# Design review: an antibody Fv against a Dabb family protein

The site on this Dabb family protein from a Clostridiales bacterium posed a problem of mixed chemistry. Its largely helical surface set arginines and a lysine among tyrosines, prolines and a methionine, so a binder had to cover nonpolar patches while leaving the neighbouring charges either paired or in water.

Target sequence: MVRHIVAWDFREEYSDDEQKMYGDKIKRELENLKNLIEGIVSIEVLTKAMFSSDADILLDCIFEDEEAYKVYQSHPEHQRVATYVVRPRTCNRKCFDYYMD

Starting Fv: VH: EVQLVESGGGLIQPGGSLRLSCAASGLTFSDYGISWVRQAPGKGLEWVSVIFENGNTFYADSVKGRFTISRDNSKNTLYLQMNSLRAEDTAVYYCARFDLGHDSWGQGTLVTVSS VL: DIQMTQSPSSLSASVGDRVTITCQASQDIGDNLNWYQQKPGKAPKLLIYDGYVLLTGVPSRFSGSGSGTDFTFTISSLQPEDIATYYCQQTQSPSLTFGQGTRLEIK

The predicted pose of the binder on its target:
């Protein structure tokens, strides 16, 4: 299995109310990819960061194997969410990809 | 300030080819999805194609196989290669950046396909 | 492709009137709908994204509502500068289809 973790911040210009609204949309859209893309074992988005967190939003996703992850990367539904939902609302993206055994 | 400037429009015969360009400034070009959207004279907006930041592309059925979208991030330029042009391709062609929606548009370049 | 059907195709109203335009999607698009204004001879401008959220600088007389397949765009008190054609656009799929447009004129 492969684990894919991504961290982001909200863009600085967004109010607390906007951040709440955008976090809810990002969580809903990313987690729904499990219903649209084969090979996702689990997907969870965390938006309620504690004051001690260095990032605002975390994606934690597990794929069946590396091929499932490659299919996900190029999948039209993932491309839609990444480009139209996540990127306009976030910055400072950091990605952590690991093999799992 | 984001600015998009289309060029390369003109008069072409059916079956001909034309290449449109869109020069972008005031943005980190490689970070955005960018579309071509066209509007026939007196008609509504029609989405044509999009290229995403990772280079993936999608096309309207009406242009699939004939048009090719591409980008050159080192020149901050979007391209549309249009082949096998038809009279129904006559339109003003806009490029538009996608952020929260298509929030930045060029002024358009006119393509006329006529005998 | 997801098809977007706008109603009406055109309308006339008086300054100060409440104006309503509808948009219907051929399938559930959640809140993935944007509204654009296009004045004669100009490029479109984004007014509303995510069905109801006003872009910064858009006057508060503009509003959007709905989710799923049925969406409404409203101008609460029509102003002379609101003469334009209005378009909805779905962003549920990479094929970012527009509605046919609604031409708005002042009586």
């Amino acid at each position: 299995m492969v684990r894919h973790i991504v961290a982001w911040d909200f863009r600085e210009e967004y109010s607390d109310d906007e951040q709440k609204m955008y976090g809810d949309k990002i969580k809903r859209e990313l987690e729904n990819l499990k219903n649209l893309i084969e090979g996702i074992v689990s997907i969870e988005v965390l938006t309620k960061a504690m004051f001690s967190s260095d990032a605002d939003i975390l994606l934690d996703c597990i794929f069946e194997d590396e091929e499932a992850y490659k299919v996900y990367q190029s999948h039209p539904e993932h491309q839609r969410v990444a480009t139209y939902v996540v990127r306009p609302r976030t910055c400072n993206r950091k990605c952590f990809d690991y093999y799992m055994d | 300030e984001v600015q998009l400037v289309e060029s390369g429009g003109g008069l072409i015969q059916p079956g001909g080819s034309l290449r449109l360009s869109c020069a972008a400034s005031g943005l980190t070009f490689s970070d955005y999805g960018i579309s071509w959207v066209r509007q026939a004279p007196g008609k509504g907006l029609e989405w044509v194609s999009v290229i995403f930041e990772n280079g993936n592309t999608f096309y309207a059925d009406s242009v699939k196989g004939r048009f090719t979208i591409s980008r050159d991030n080192s020149k901050n330029t979007l391209y549309l290669q249009m082949n096998s042009l038809r009279a129904e391709d006559t339109a003003v062609y806009y490029c538009a950046r996608f952020d929260l929606g298509h929030d930045s548009w060029g002024q358009g370049t006119l393509v006329t396909v006529s005998s | 492709d997801i098809q977007m059907t706008q109603s009406p195709s055109s309308l006339s109203a008086s300054v100060g009137d409440r104006v309503t335009i509808t948009c219907q999607a051929s399938q559930d698009i959640g809140d993935n709908l944007n509204w654009y204004q296009q004045k004669p001879g100009k490029a479109p401008k984004l007014l509303i994204y995510d069905g109801y959220v006003l872009l910064t600088g858009v006057p508060s007389r503009f509003s959007g509502s709905g989710s799923g397949t049925d969406f409404t765009f409203t101008i609460s008190s029509l102003q002379p500068e609101d003469i334009a054609t209005y378009y909805c656009q779905q962003t549920q799929s990479p094929s970012l289809t527009f509605g046919q447009g609604t031409r708005l004129e002042i009586k």

All structures and binding effects here were predicted by computation, and experiments might show otherwise. Residues are numbered sequentially along each chain, not by an antibody scheme. Each step was made on the baseline, the best design up to that point, and compared with it.

## Around target R87 and Y84

Step 1, heavy-chain D31L, was computed to weaken binding. This CDR-H1 residue hydrogen-bonded to target R87 through its backbone, and leucine kept that bond, although heavy-chain F52 lost its packing on target Q79. Removing a negative charge near an arginine may have contributed. The change was dropped.

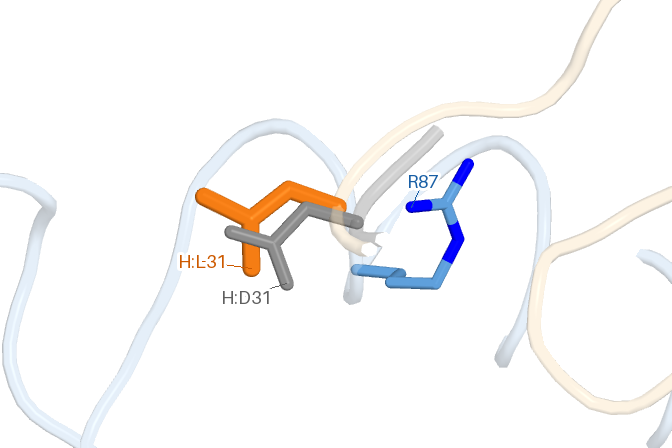
Heavy-chain D31L beside target R87, with the old binder laid onto the new pose, the old side chain gray, the new one orange and target residues blue. Here and below, any dashes link polar atoms that lie close in one sampled model; some don't hold up in repeat predictions, and the text doesn't count them.

Step 2, light-chain T91N, was flagged as a possible affinity gain. In CDR-L3, threonine had only grazed target R80 and Y84, whereas asparagine packed against Y84. Its amide reaches a little farther, which probably helped it meet the ring. This design became the baseline.

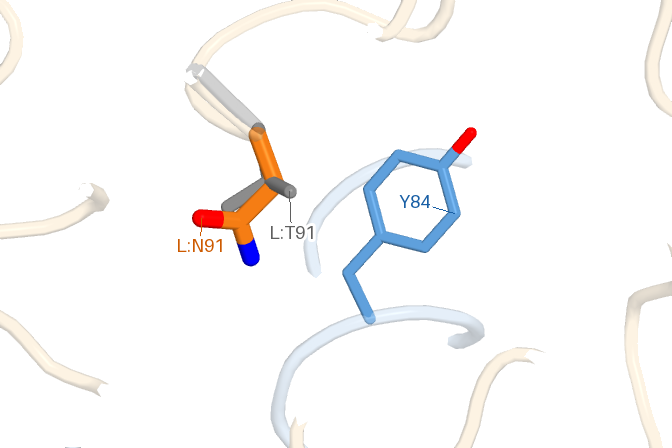
Light-chain T91N beside target Y84.

After step 3, heavy-chain F52N and F98L with light-chain S93R, predicted affinity was sharply reduced. F52 in CDR-H2 had covered target Q79, T83 and Y84, F98 in CDR-H3 had also rested on Y84, and S93 had made only marginal contact. The variant could not be placed reliably on the target. Stripping two rings from around Y84 was a plausible cause, but no change was isolated, and none was kept.

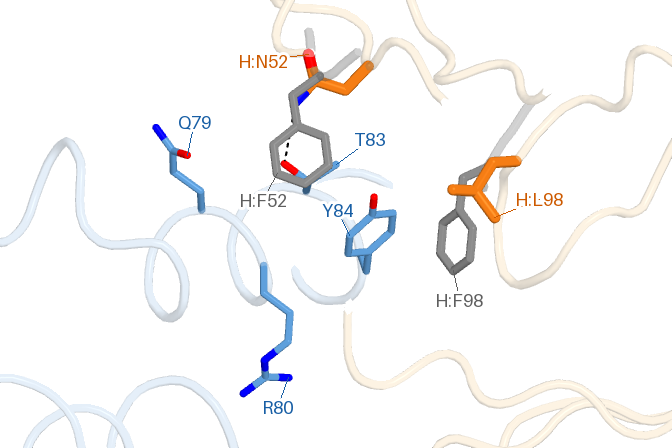
Heavy-chain F52N and F98L with target Q79, R80, T83 and Y84.

The step 4 variant, heavy-chain F52Y with light-chain Y52N, was predicted to be much less able to bind. The new tyrosine hydrogen-bonded to target Y84 and packed against T83, Y84 and R87, leaving Q79. The light-chain change removed a faint contact with target M21. Elsewhere, light-chain N91 came off Y84, light-chain N32 lost its hydrogen bond to target E29, and light-chain Q92 traded its backbone bond to target R80 for packing. One new hydrogen bond apparently could not offset the wider disturbance, and the baseline stood.

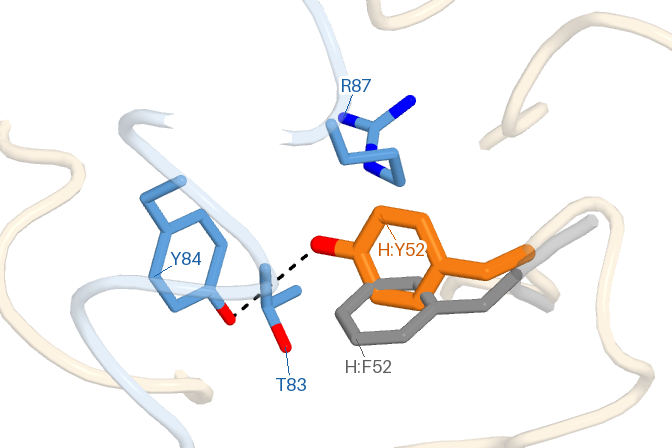
Heavy-chain F52Y with target T83, Y84 and R87, the old binder laid onto the new pose.

## The helix face at target Q79 and R80

For step 5, heavy-chain F52L, N56S and F58Y, computed binding was tighter. All three lay in CDR-H2. Leucine retained the packing on target Q79, T83 and Y84, so those contacts did not require a ring. Serine kept the hydrogen bond to Q79 while giving up asparagine's packing. Where F58 had only brushed target P76 and Q79, tyrosine lay against P76 and hydrogen-bonded to Q79. Another partner for the glutamine amide may have helped, though the credit belonged to the set, which was carried forward.

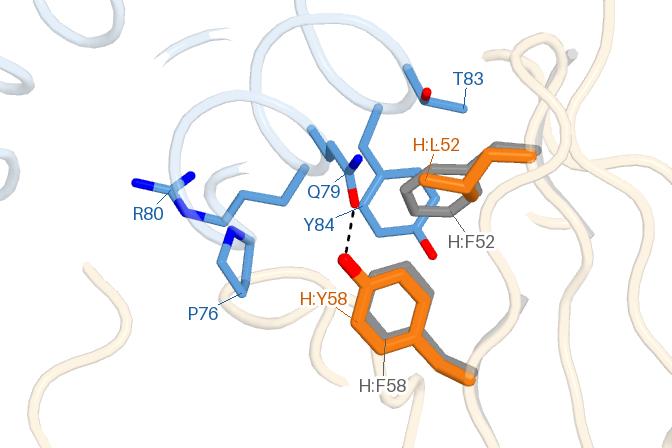
Heavy-chain F52L and F58Y with target P76, Q79, R80, T83 and Y84.

Step 6, light-chain Y52S and Q92N, registered as a possible gain in predicted affinity. Serine in CDR-L2 gave up a glancing contact with target M21, and N92 preserved the backbone hydrogen bond to target R80. Heavy-chain Y58 lost its packing on target P76, as did light-chain P94 on R80. These contacts did not explain the gain. Both changes entered the baseline.

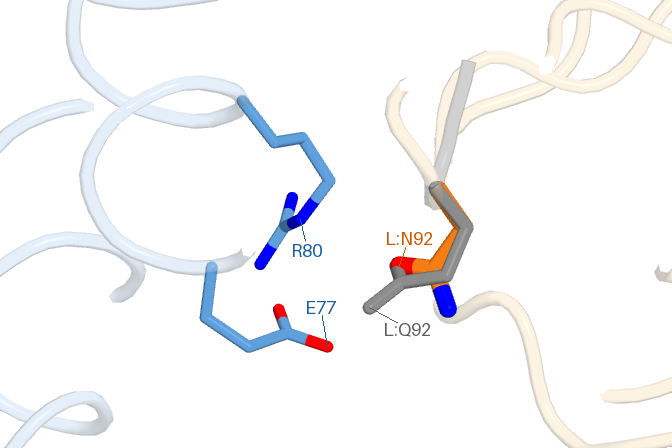
Light-chain Q92N near target E77 and R80.

## The basic residues and the patch at target Y22

After step 7, heavy-chain G33P and D99P with light-chain D50E, modelled affinity fell steeply. P33 packed against target T83 and Y84, where glycine had hardly reached T83, but heavy-chain L52 and F98 both lost their hold on Y84. P99 gave up the salt bridge to target R11 and most of the contact with P88. The longer E50 still paired with target R89 and lay against K25, but lost its salt bridge to that lysine. Either the broken charge pairs or the displaced packing could have been responsible, and the set was discarded.

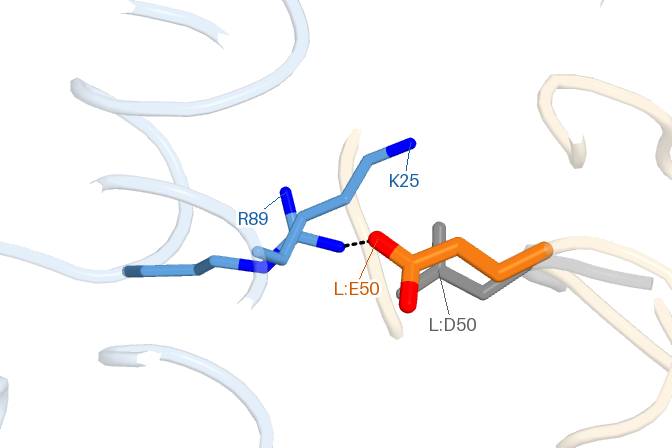
Light-chain D50E with target K25 and R89.

Step 8, heavy-chain Y32E and L100E, was expected to leave the Fv less able to bind. L100 in CDR-H3 had nestled against target Y22, P88 and R89, which glutamate scarcely touched. E32 replaced a faint contact to target R11 with a salt bridge to R87, but heavy-chain D31 and E53 lost theirs to the same arginine. The added acids seemed to reshuffle charge pairs while sacrificing nonpolar contact. Neither was retained.

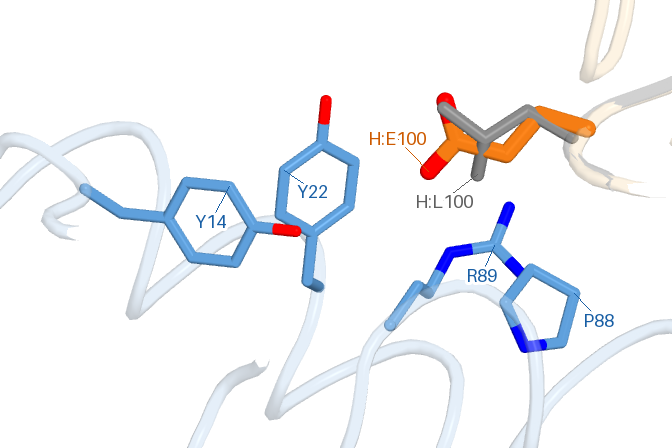
Heavy-chain L100E among target Y14, Y22, P88 and R89.

Step 9, light-chain N32V, gave far weaker computed binding. This CDR-L1 asparagine had hydrogen-bonded to both target K25 and E29, a job suited to an amide, which can accept from lysine and donate to glutamate. Valine's side chain can do neither, which probably explained why no dependable binding arrangement emerged. Asparagine stayed.

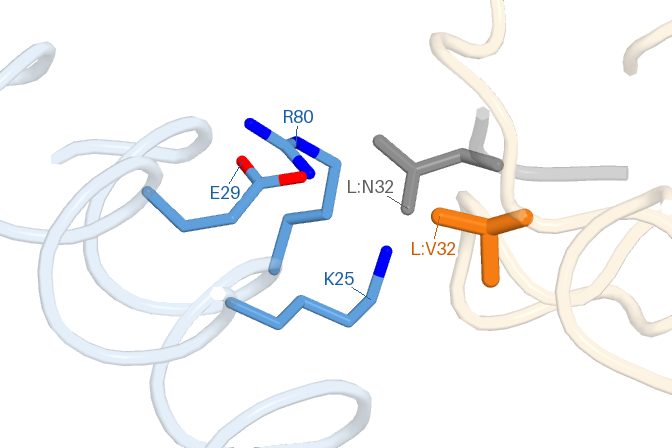
Light-chain N32V with target K25, E29 and R80.

## Target Y84 and the surfaces on either side

Step 10, heavy-chain L52I and S56L with light-chain L96S, was flagged as a possible affinity loss. I52 held target Q79 and T83 but no longer Y84. L56 packed against target S74 and Q79 in place of serine's hydrogen bond; heavy-chain Y58 also lost its bond to Q79, while heavy-chain N54 gained one. In CDR-L3, S96 exchanged packing on Y84 for a hydrogen bond. Thinner nonpolar cover on that ring was a reasonable explanation, and the baseline was unchanged.

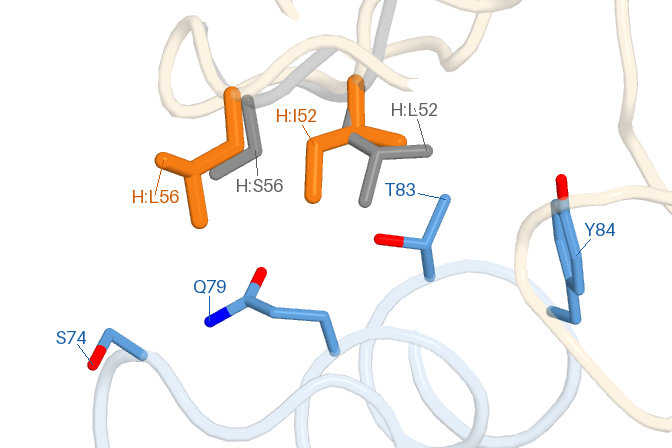
Heavy-chain L52I and S56L with target S74, Q79, T83 and Y84.

Following step 11, heavy-chain L100D with light-chain Y49N, predicted affinity was greatly reduced. Aspartate formed a salt bridge to target R89 but surrendered leucine's packing on Y22, P88 and R89. Y49, a framework residue, had both lain against and hydrogen-bonded to target Y22, whereas the shorter asparagine made no lasting contact. A new charge pair appeared to be poor compensation for uncovering this patch. Both changes were rejected.

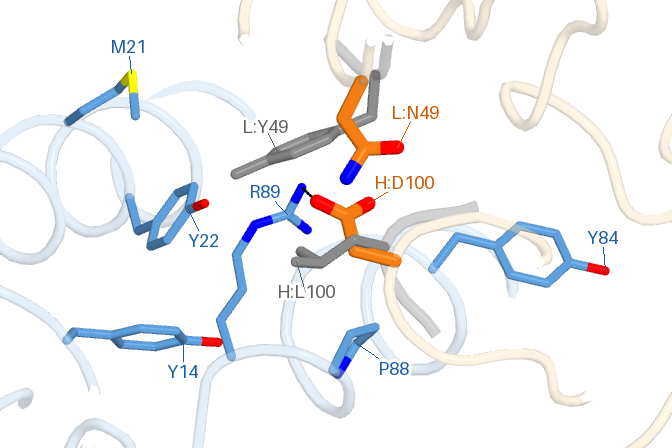
Heavy-chain L100D and light-chain Y49N with target Y14, M21, Y22, Y84, P88 and R89.

The step 12 variant, heavy-chain N54S with light-chain L96F, was modelled as far less able to bind. Serine lost only a slight touch on target Q79, and phenylalanine still packed against Y84. Light-chain N92 and P94 gained contacts, but heavy-chain D31 lost its hydrogen bond and salt bridge to target R87, and heavy-chain L52 left Q79. The larger ring may have nudged the heavy chain out of position, although the two changes were not separated. Neither was adopted.

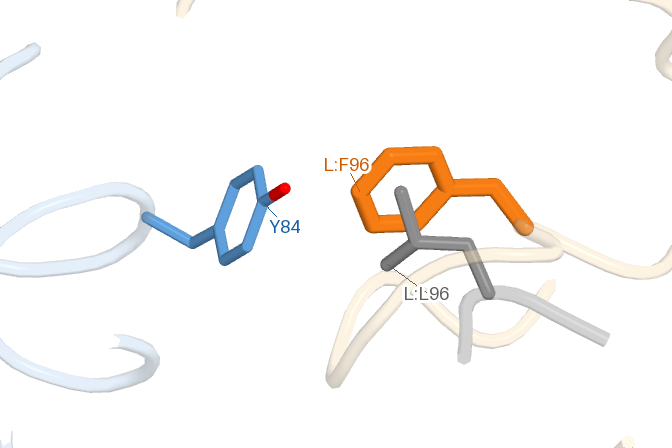
Light-chain L96F beside target Y84.

For step 13, heavy-chain E53V, computed binding was essentially unaltered. Glutamate had hydrogen-bonded to target T83, packed against T83 and R87, and formed a salt bridge with R87. Valine lost the arginine but still packed on T83 and bonded to it through the backbone, while heavy-chain N54 gained packing on target Q79. This salt bridge therefore looked dispensable, perhaps because heavy-chain D31 also paired with R87. The baseline kept glutamate.

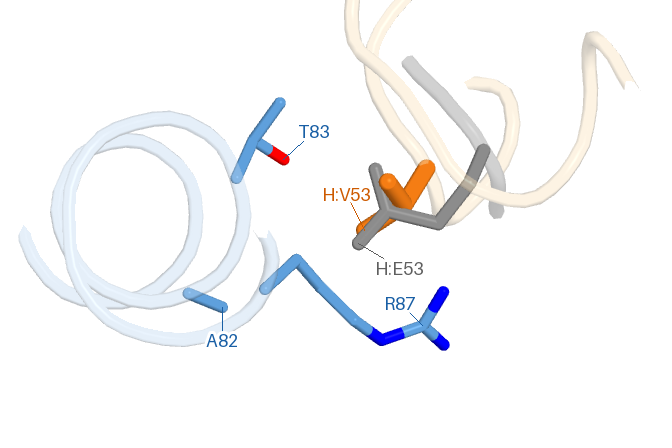
Heavy-chain E53V with target A82, T83 and R87.

Step 14, light-chain L96H, was flagged for a possible large loss of affinity. Histidine packed against target Y84, as leucine had, and added a hydrogen bond, so the contacts alone did not account for the result. A rigid polar ring may have fitted less well or cost more to remove from water. Together with the serine and phenylalanine variants, this suggested a preference for an aliphatic side chain, and leucine remained.

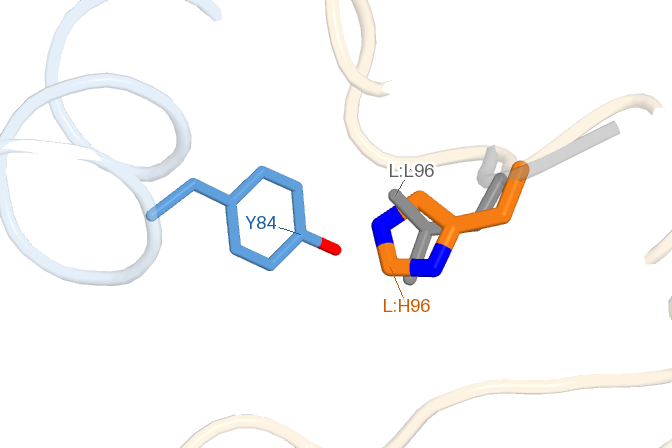
Light-chain L96H beside target Y84.

## Charge pairs near target R80 and K25

After step 15, light-chain N92R, predicted affinity was about the same. Arginine kept the backbone hydrogen bond to target R80, packed against it and formed a salt bridge with target E77. Heavy-chain Y58 and light-chain P94 also regained packing. Placing a positive charge close to R80 may have cancelled these benefits, and the change was not carried forward.

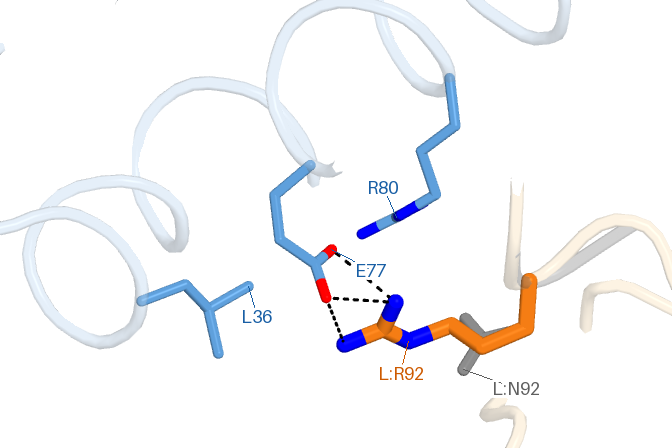
Light-chain N92R with target L36, E77 and R80.

Step 16, heavy-chain D31L with light-chain S93R, was expected to leave the Fv much less able to bind. Serine had only skimmed target R80 and Y84; arginine paired with target E77 but lay against the like-charged R80. L31 lost both the salt bridge and the backbone bond to target R87. The Fv shifted, with heavy-chain E53 leaving target T83 and heavy-chain L52 leaving Q79. D31L had been unfavorable alone on the starting design, but its share here was uncertain. The pair was dropped.

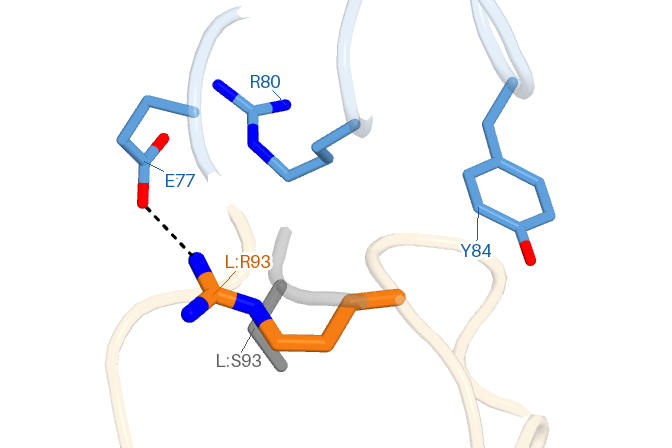
Light-chain S93R with target E77, R80 and Y84.

Step 17, heavy-chain G33P and L52I with light-chain D50F, was computed to bind far more weakly. G33 had sat just within reach of target T83, L52 had covered Q79, T83 and Y84, and D50 had formed salt bridges with target K25 and R89. The new complex was too uncertain for its contacts to be read. Phenylalanine could not have replaced those charge pairs, but both heavy-chain changes had also appeared in unfavorable sets, so the cause remained unresolved. The baseline stood.

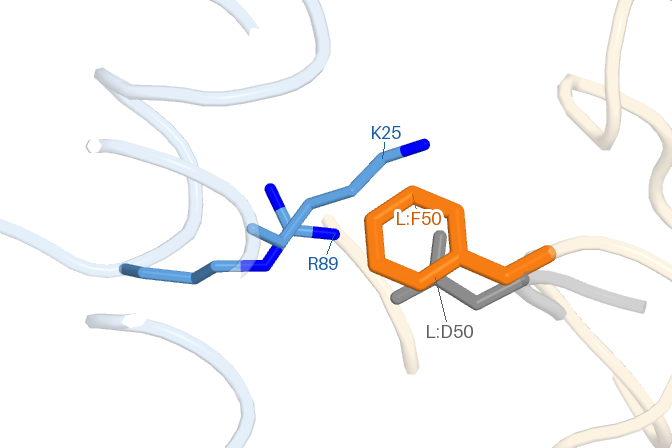
Light-chain D50F with target K25 and R89.

## The whole interface

The best design was the baseline from step 6, which was predicted to bind far better than the starting Fv. It carried heavy-chain F52L, N56S and F58Y, and light-chain Y52S, T91N and Q92N.

Final Fv: VH: EVQLVESGGGLIQPGGSLRLSCAASGLTFSDYGISWVRQAPGKGLEWVSVILENGSTYYADSVKGRFTISRDNSKNTLYLQMNSLRAEDTAVYYCARFDLGHDSWGQGTLVTVSS VL: DIQMTQSPSSLSASVGDRVTITCQASQDIGDNLNWYQQKPGKAPKLLIYDGSVLLTGVPSRFSGSGSGTDFTFTISSLQPEDIATYYCQQNNSPSLTFGQGTRLEIK

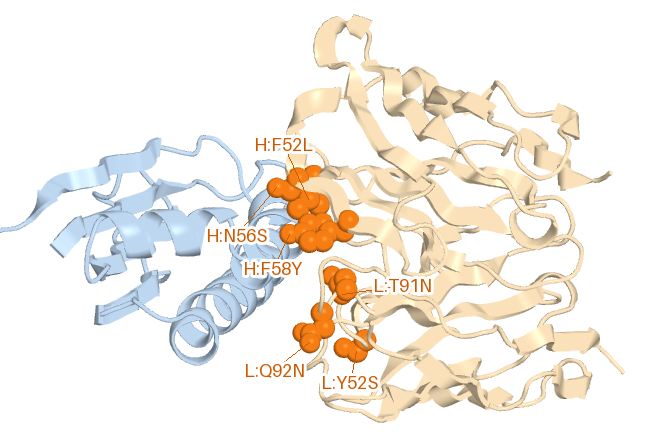
The final complex, with the target pale blue, the binder pale orange and side chains that differ from the start shown as orange spheres.

The predictions favored close, mostly nonpolar packing around target Y84, supplied by heavy-chain L52 and F98 and light-chain N91 and L96. A second patch, at target Y22 and P88, suited heavy-chain L100 and light-chain Y49. Around these, the preferred design offered an amide at light-chain 32 for target K25 and E29, hydroxyls at heavy-chain 56 and 58 for target Q79, and aspartates at heavy-chain 31 and 99 and light-chain 31 and 50 for the basic residues. Single changes supported the choices at heavy-chain 31 and light-chain 32, 91 and 96; the others rested on grouped changes or contacts alone.

Heavy-chain 53 and light-chain 92 each tolerated a very different side chain, in both cases with a backbone hydrogen bond to the target. The predictions disfavored designs with an acid at heavy-chain 100, a polar or aromatic replacement at light-chain 96, proline at heavy-chain 33, arginine at light-chain 93, or nonpolar replacements for the partners of target K25. Above all, they favored preserving the packing on the two target tyrosines over trading it for another hydrogen bond or salt bridge.